Interviewer: One valine on a target helix is surrounded by a tryptophan, a leucine, an isoleucine and a valine from the binder. The target is an HD domain-containing protein from Pseudomonadota, and the binder is a 64-residue minibinder.

The target sequence, possibly one domain of the protein, is MSPQGLLDFLLTLDGLKAVERRSYPSGMSRPENSAEHSWHCALAALLLEGECAFVVDARHAALLMLMHDVPEIACGDTFVYASERADAEVRERVALEGLLAPLANADAQRLRALWEEFTASQTPEARYANALDRLLPVLHNLSHRGRSWRENGVQLSQVLGRLELVAEVFPTIWSILRSSVEQCFQELQHDT

The starting design is RRRGFFEIYARLDALDDDELWAYLRNGNPENPTPSNLPPSSEVSPELKAEILAEVRAFFRRIAQ

This is the structural model for those sequences.
Amino acid sequence: MSPQGLLDFLLTLDGLKAVERRSYPSGMSRPENSAEHSWHCALAALLLEGECAFVVDARHAALLMLMHDVPEIACGDTFVYASERADAEVRERVALEGLLAPLANADAQRLRALWEEFTASQTPEARYANALDRLLPVLHNLSHRGRSWRENGVQLSQVLGRLELVAEVFPTIWSILRSSVEQCFQELQHDT
Amino acid sequence: RRRGFFEIYARLDALDDDELWAYLRNGNPENPTPSNLPPSSEVSPELKAEILAEVRAFFRRIAQ
């Protein structure tokens, strides 16, 4: 009930600006942070509605994008091409509950529900949001001629496997991007 | 450093592991709302300790 909990939480959210990703914003040499990643995905959610293969509430999806990485404030960013940890979801849930502690239960439940919907990836909005979360890092890599992929030893098959959802949700965009991704990896092989 | 802010995180960090896990699972004791966190008995003691150490590190970072 206390407004202090709201103020604490607002300041806590600044921590997302300090979480460094392994991708680079277009035209920049510094790593992207998770707050600007989330902002970028939320805006993309509003812009790409017409490219989605099914009906979605783009505004709700933007809320999913704004919330989806908030647990990284406590547990850090997980590189998408690393081996999946069996305990990753429990780890993120503990991080989330720790972050939500200052909030009244009703406010915490609203934010928890957004994170849960994104993570479960069952609703149309959650599938759309998860596809955007996979799409934007590919665009960043292409804009940097595969820099993050090269630095982290990522293989073409890993990228294509991660992006099967993008093909489902954004079939026209994916047909364009697939050629660019394959060409990018051909160039990475020649630049050894 | 930020007096009057983040006192909740300091209070949570002062709980022992069983108390902390219960709080994170059940919410505020006065008005509990269960999260989807599994019961402590369903998580190995080693994993529980590792996960709680992570969230305590966050509590300490933000309290600086």

How do they meet?

Designer: That valine is the target's V94. The binder's helices 2 and 3 and the long loop between them gather around it, while helix 1 lies near the target's D8 and P102. Every verdict on binding comes from a prediction of the interface, so structures and outcomes alike are computed, not measured.

Interviewer: The starting design is our running best, and all mutations are in the binder. F58, on helix 3, rests against the target's T12, I73, A74 and L99. Suppose someone swaps in F58I. Is that an upgrade?

Designer: No, a large predicted downgrade. Isoleucine reaches only A74, and the binder's P38 loses the target's V90. The ring probably spans a mostly nonpolar patch that a shorter, branched side chain cannot cover.

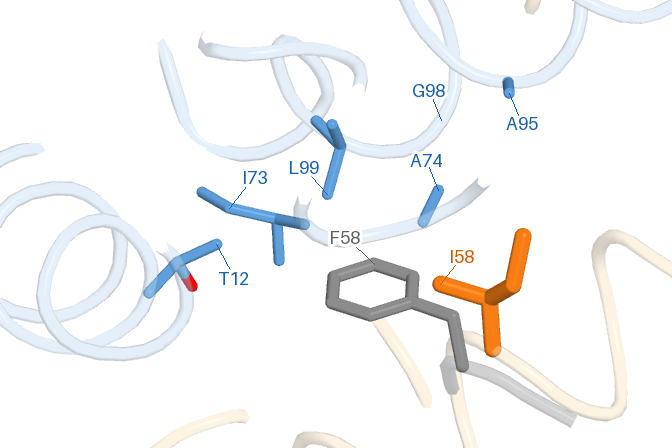
F58I is shown near T12, I73, A74 and L99, with the old side chain gray, the new one orange and target residues blue. Each close-up shows one of several predicted models, with close polar atoms joined by dashes; a bond that most other predictions lack is treated as absent in the text.

Interviewer: L52, also on helix 3, only grazes the target's V94. Is the L52K variant a stronger binder than the running best?

Designer: No, it is predicted to be far weaker, and no reliable bound arrangement emerges. So slight a contact hardly explains that. The leucine may help hold the binder's own fold together.

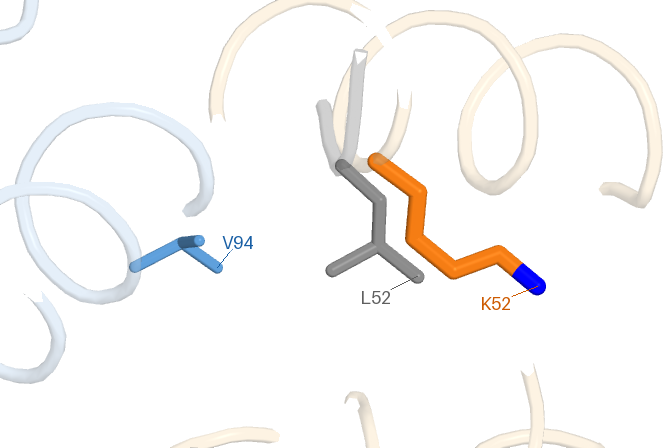
L52K is shown beside the target's V94.

Interviewer: L24, on helix 2, lies against the target's E97. True or false: L24K would outperform the running best.

Designer: False, it is expected to underperform badly, with no dependable placement on the target. Lysine beside glutamate sounds attractive, but burying a charge is costly, and this spot probably needs nonpolar packing.

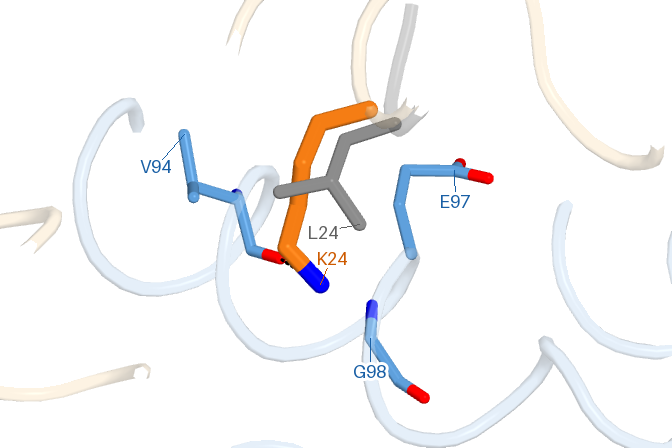
L24K is shown with the target's V94, E97 and G98.

Interviewer: E54, on helix 3, forms a salt bridge with the target's R91. Would swapping in E54K be an upgrade?

Designer: No, a predicted downgrade. The bridge disappears, and lysine merely brushes the target's A74. Putting a positive charge near R91 likely turns attraction into repulsion.

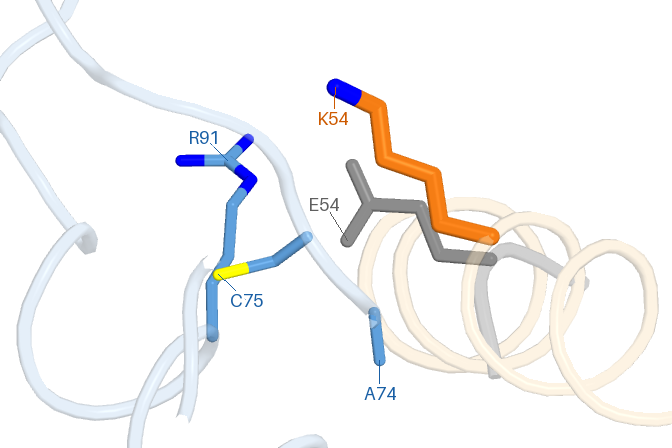
E54K is shown with the target's A74, C75 and R91.

Interviewer: S40, in the long loop, has no lasting contact with the target. Is S40A a stronger binder?

Designer: No, it is modelled as weaker. Alanine makes no lasting contact either, so the contacts don't explain it. Perhaps the serine hydroxyl helps shape the loop.

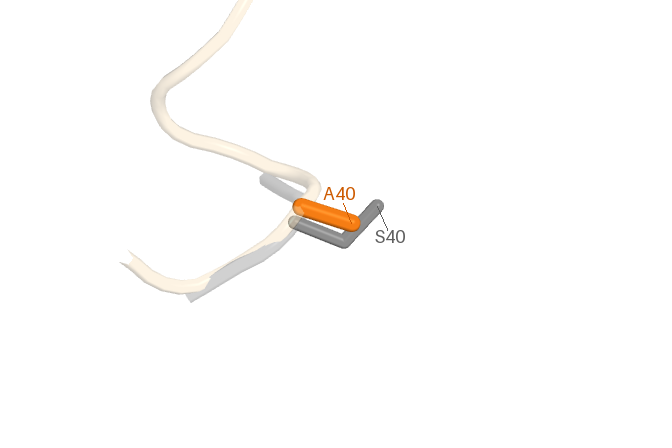
S40A is shown with no target residue close enough to draw.

Interviewer: L12, on helix 1, sits just within reach of the target's A101. True or false: L12R would outperform the running best.

Designer: False, it would underperform by a wide margin in the prediction, which cannot place the binder convincingly. As with L52K, a charge may be disrupting the binder's own hydrophobic packing.

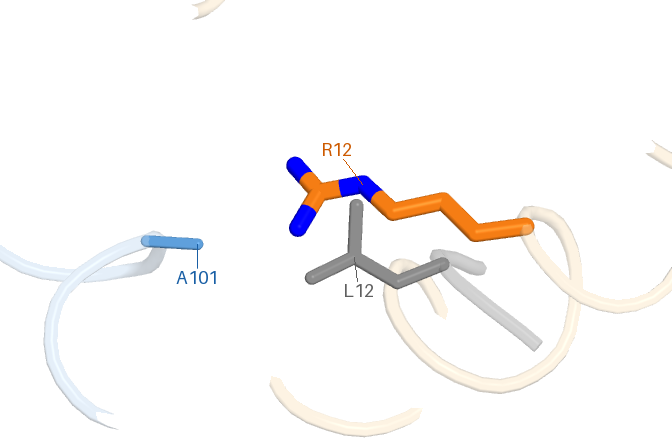
L12R is shown beside the target's A101.

Interviewer: F5, on helix 1, touches the target's Q4 and L11. Suppose the next trial swaps in F5W. Is that an upgrade?

Designer: No, more of a wash in predicted binding, so F5 stays. Tryptophan lies against the target's M1, G5, D8, F9, P102 and L103 instead. It seems to trade one surface for another, and touching more residues need not bring a net gain.

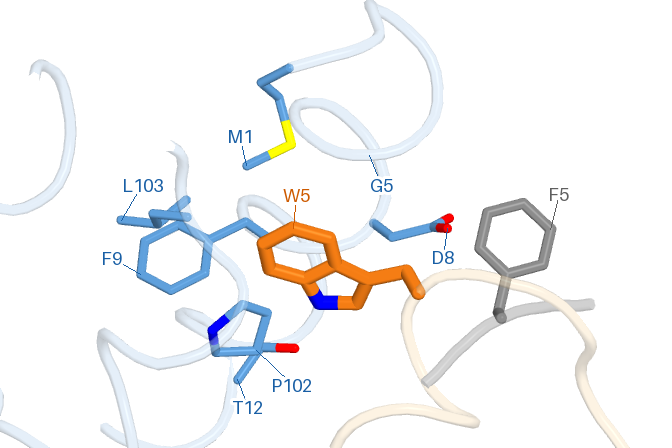
F5W is shown near the target's G5, D8, F9 and P102, with the old binder laid onto the new pose.

Interviewer: I62, near the end of helix 3, leans on the target's T12. Is I62M a stronger binder than the running best?

Designer: Yes, it is predicted to be stronger, and I62M is carried forward. Methionine still meets T12, while the binder's R3 gains contact with the target's Q4 and D8. The flexible, unbranched side chain may let the binder settle more comfortably, though the contacts don't establish the cause.

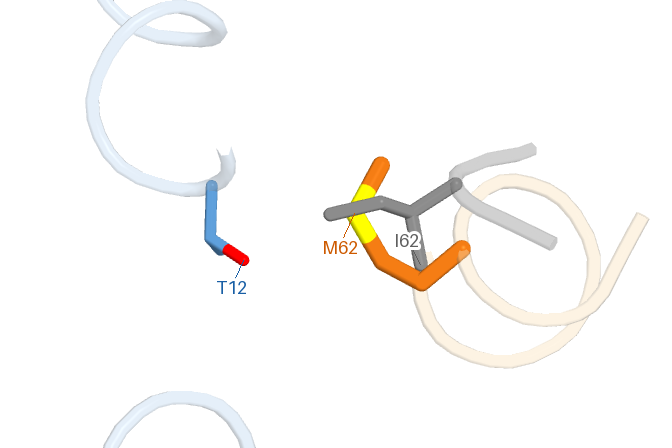
I62M is shown beside the target's T12.

Interviewer: F59, on helix 3, covers the target's G98. True or false: adding F59Y would outperform the new running best.

Designer: False, the two are expected to tie, so F59 stays. Tyrosine still covers G98 and adds a hydrogen bond to its backbone. That bond may only repay the cost of taking the hydroxyl out of water.

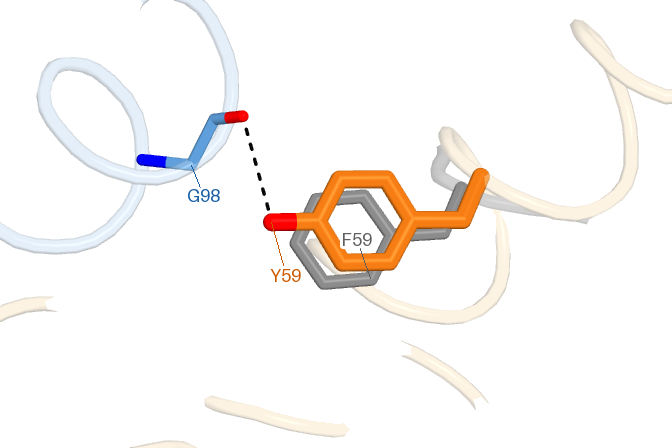
F59Y is shown beside the target's G98.

Interviewer: T33, in the long loop, hydrogen-bonds to the target's N105 in the running best. Would swapping in T33N be an upgrade?

Designer: Yes, a predicted upgrade, and T33N joins I62M in the running best. Asparagine rests against N105 and hydrogen-bonds to both its backbone and the target's R112. Nearby, the binder's S35 and N36 gain packing against the target's R112 and E116, although F58 loses T12 and Y9 loses some contact with the target's L99. An amide can both donate and accept hydrogen bonds, which probably suits this polar patch.

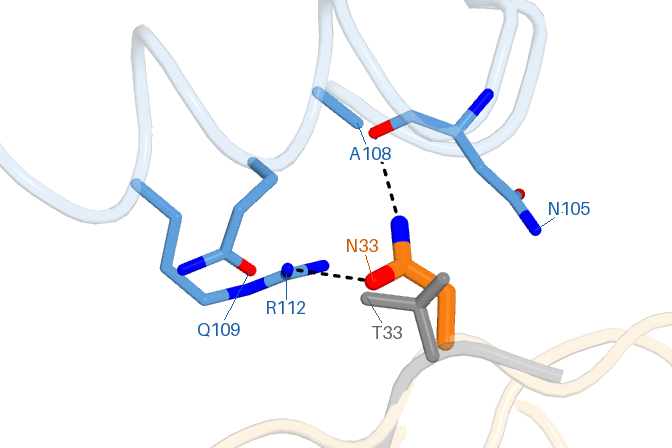
T33N is shown with the target's N105, A108, Q109 and R112.

Interviewer: F58 now touches the target's I73, A74 and L99. Is F58S a stronger binder than the running best?

Designer: No, far weaker by prediction. Serine keeps only A74, and the binder's F5 moves from the target's G5, D8 and F9 to L11. Both nonpolar isoleucine and polar serine fall short here, suggesting that the ring's size and shape matter.

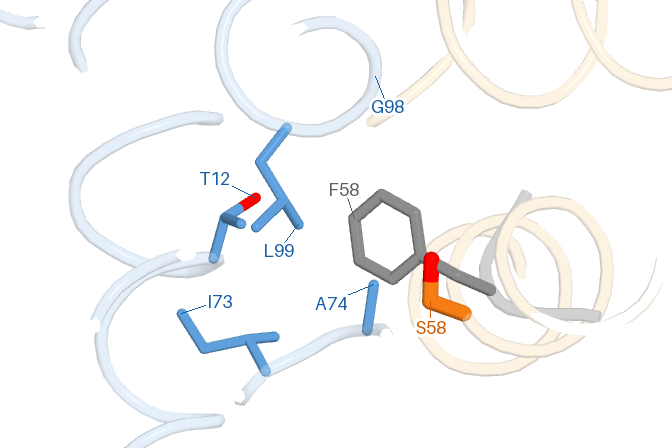
F58S is shown with the target's I73, A74 and L99.

Interviewer: N33 links the loop to the target's N105 and R112. True or false: N33W would outperform the running best.

Designer: False, it is computed to underperform severely. Tryptophan finds no stable contact, the hydrogen bonds vanish, and F5 again slides toward the target's L11. The bulky ring probably cannot reproduce the small amide's bonding geometry.

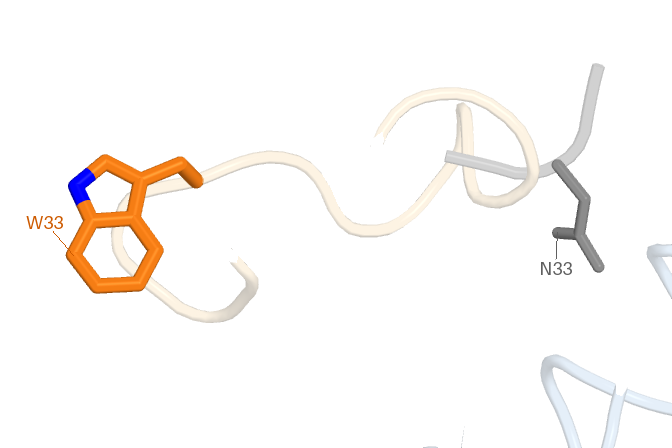
N33W is shown with the old binder laid onto the new pose and no target residue close enough to draw.

Interviewer: R3, just before helix 1, touches the target's Q4 and forms a salt bridge with its D8. Suppose someone swaps in R3Q. Is that an upgrade?

Designer: No, a predicted wash, and R3 stays. Glutamine gives up those contacts at no clear cost, perhaps because a salt bridge near a mobile chain end is worth little. That also argues against R3's contacts explaining the gain from I62M.

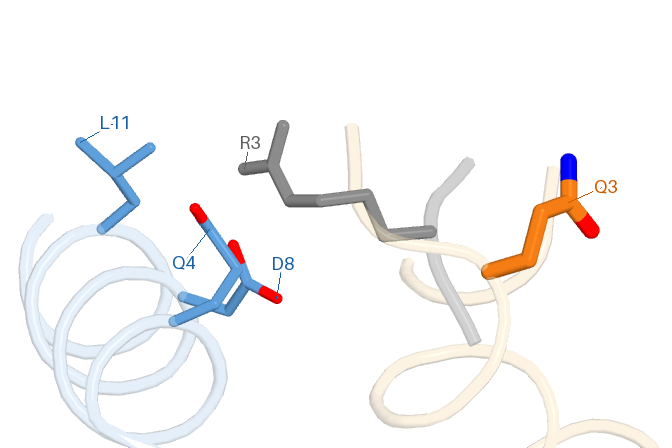
R3Q is shown with the target's Q4, D8 and L11.

Interviewer: E54 still lies against the target's R91 and forms its salt bridge. Is E54D a stronger binder?

Designer: No, equivalent in the prediction, so E54 stays. The shorter aspartate loses the bridge and touches the target's C75, while the backbone of the binder's P34 gains a hydrogen bond to the target's R112. Those gains may compensate. Alongside E54K, this suggests that the charge matters more than the particular bridge.

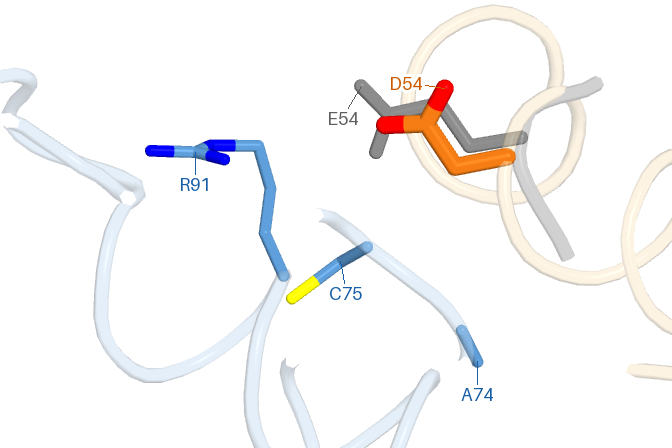
E54D is shown with the target's A74, C75 and R91.

Interviewer: L37, in the long loop, nestles against the target's R93 and V94. True or false: L37N would outperform the running best.

Designer: False, its predicted binding falls far behind. Asparagine holds neither contact, and the binder shifts on the target. Leucine likely anchors the loop on the valine and the arginine's hydrocarbon stem, a surface poorly suited to an amide.

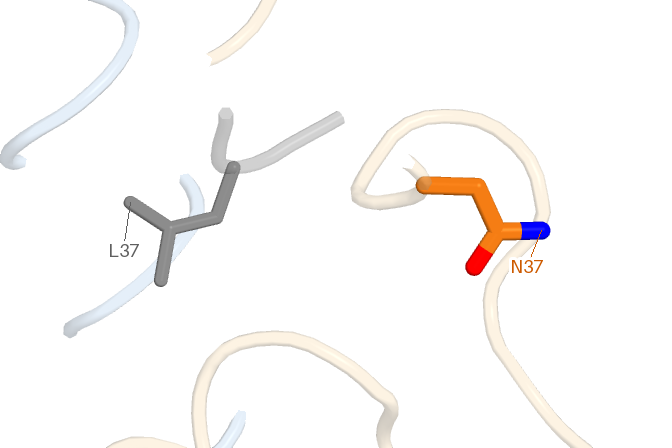
L37N is shown with the old binder laid onto the new pose and no target residue near enough to draw.

Interviewer: Its neighbour P38 sits against the target's V90. Would swapping in P38A be an upgrade?

Designer: No, a large downgrade in modelled binding. Alanine loses V90, and the binder again changes position. Proline offers a nonpolar ring and restricts the backbone, so the mutation may cost both packing and loop shape.

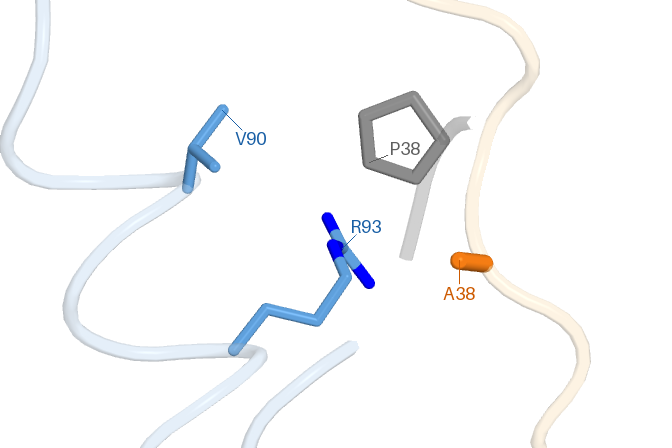
P38A is shown with the target's V90 and R93.

Interviewer: L24 still contacts the target's E97. With I62M and T33N present, is L24K a stronger binder than the running best?

Designer: No, it is again predicted to be far weaker, with no trustworthy bound arrangement. The gains elsewhere don't rescue it, which fits the idea that this position needs nonpolar packing.

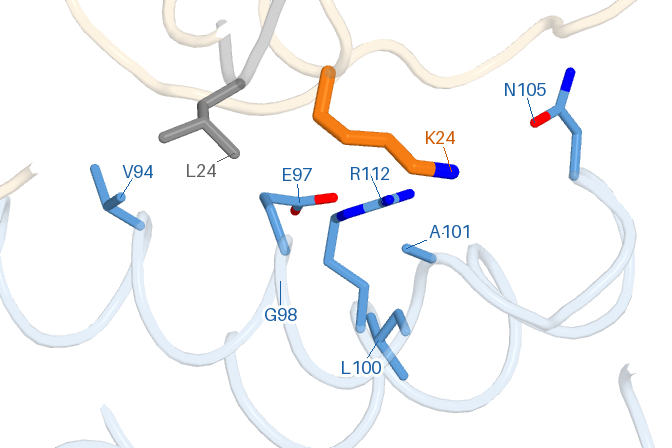
L24K is shown with target residues including V94, E97, G98 and A101.

Interviewer: Which design comes out best overall?

Designer: The one carrying I62M and T33N. It is predicted to bind far better than the start, and its interface is modelled with confidence.

Its sequence is RRRGFFEIYARLDALDDDELWAYLRNGNPENPNPSNLPPSSEVSPELKAEILAEVRAFFRRMAQ

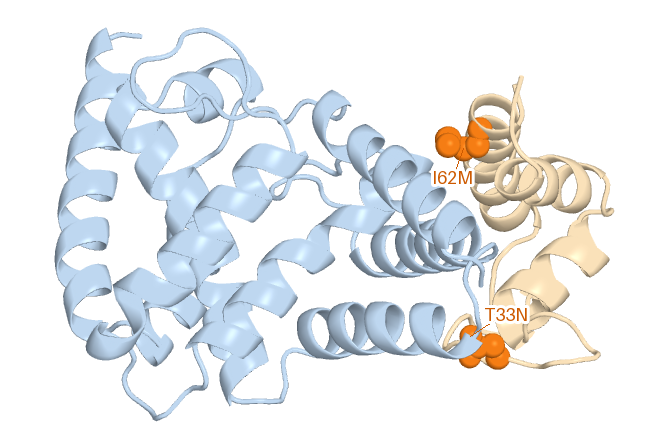
The whole final complex is shown with the target pale blue, the binder pale orange and the side chains changed by I62M and T33N as orange spheres.

Interviewer: So what does this target want from a binder?

Designer: The predictions favor a nonpolar centre with well-placed polar groups beside it. On the binder, that means a large ring at 58 for the target's I73, A74 and L99, with leucine at 37 and proline at 38 against the target's V90, R93 and V94. The binder's W21, I51 and V55 also surround V94, though no trial tests them. At 62, methionine is favored over isoleucine against the target's T12. At 33, the preference is asparagine, bonding to the target's N105 and R112, and at 54 either acidic residue serves.

There is some freedom too: tryptophan at 5, tyrosine at 59 and glutamine at 3 each leave predicted binding about the same.

The predictions argue against shrinking F58, putting tryptophan at 33 or lysine at 54, and making the loop mutations L37N, P38A or S40A. They strongly disfavor positive charges in place of L12, L24 or L52. Even a residue that hardly meets the target may be holding the binding surface in shape.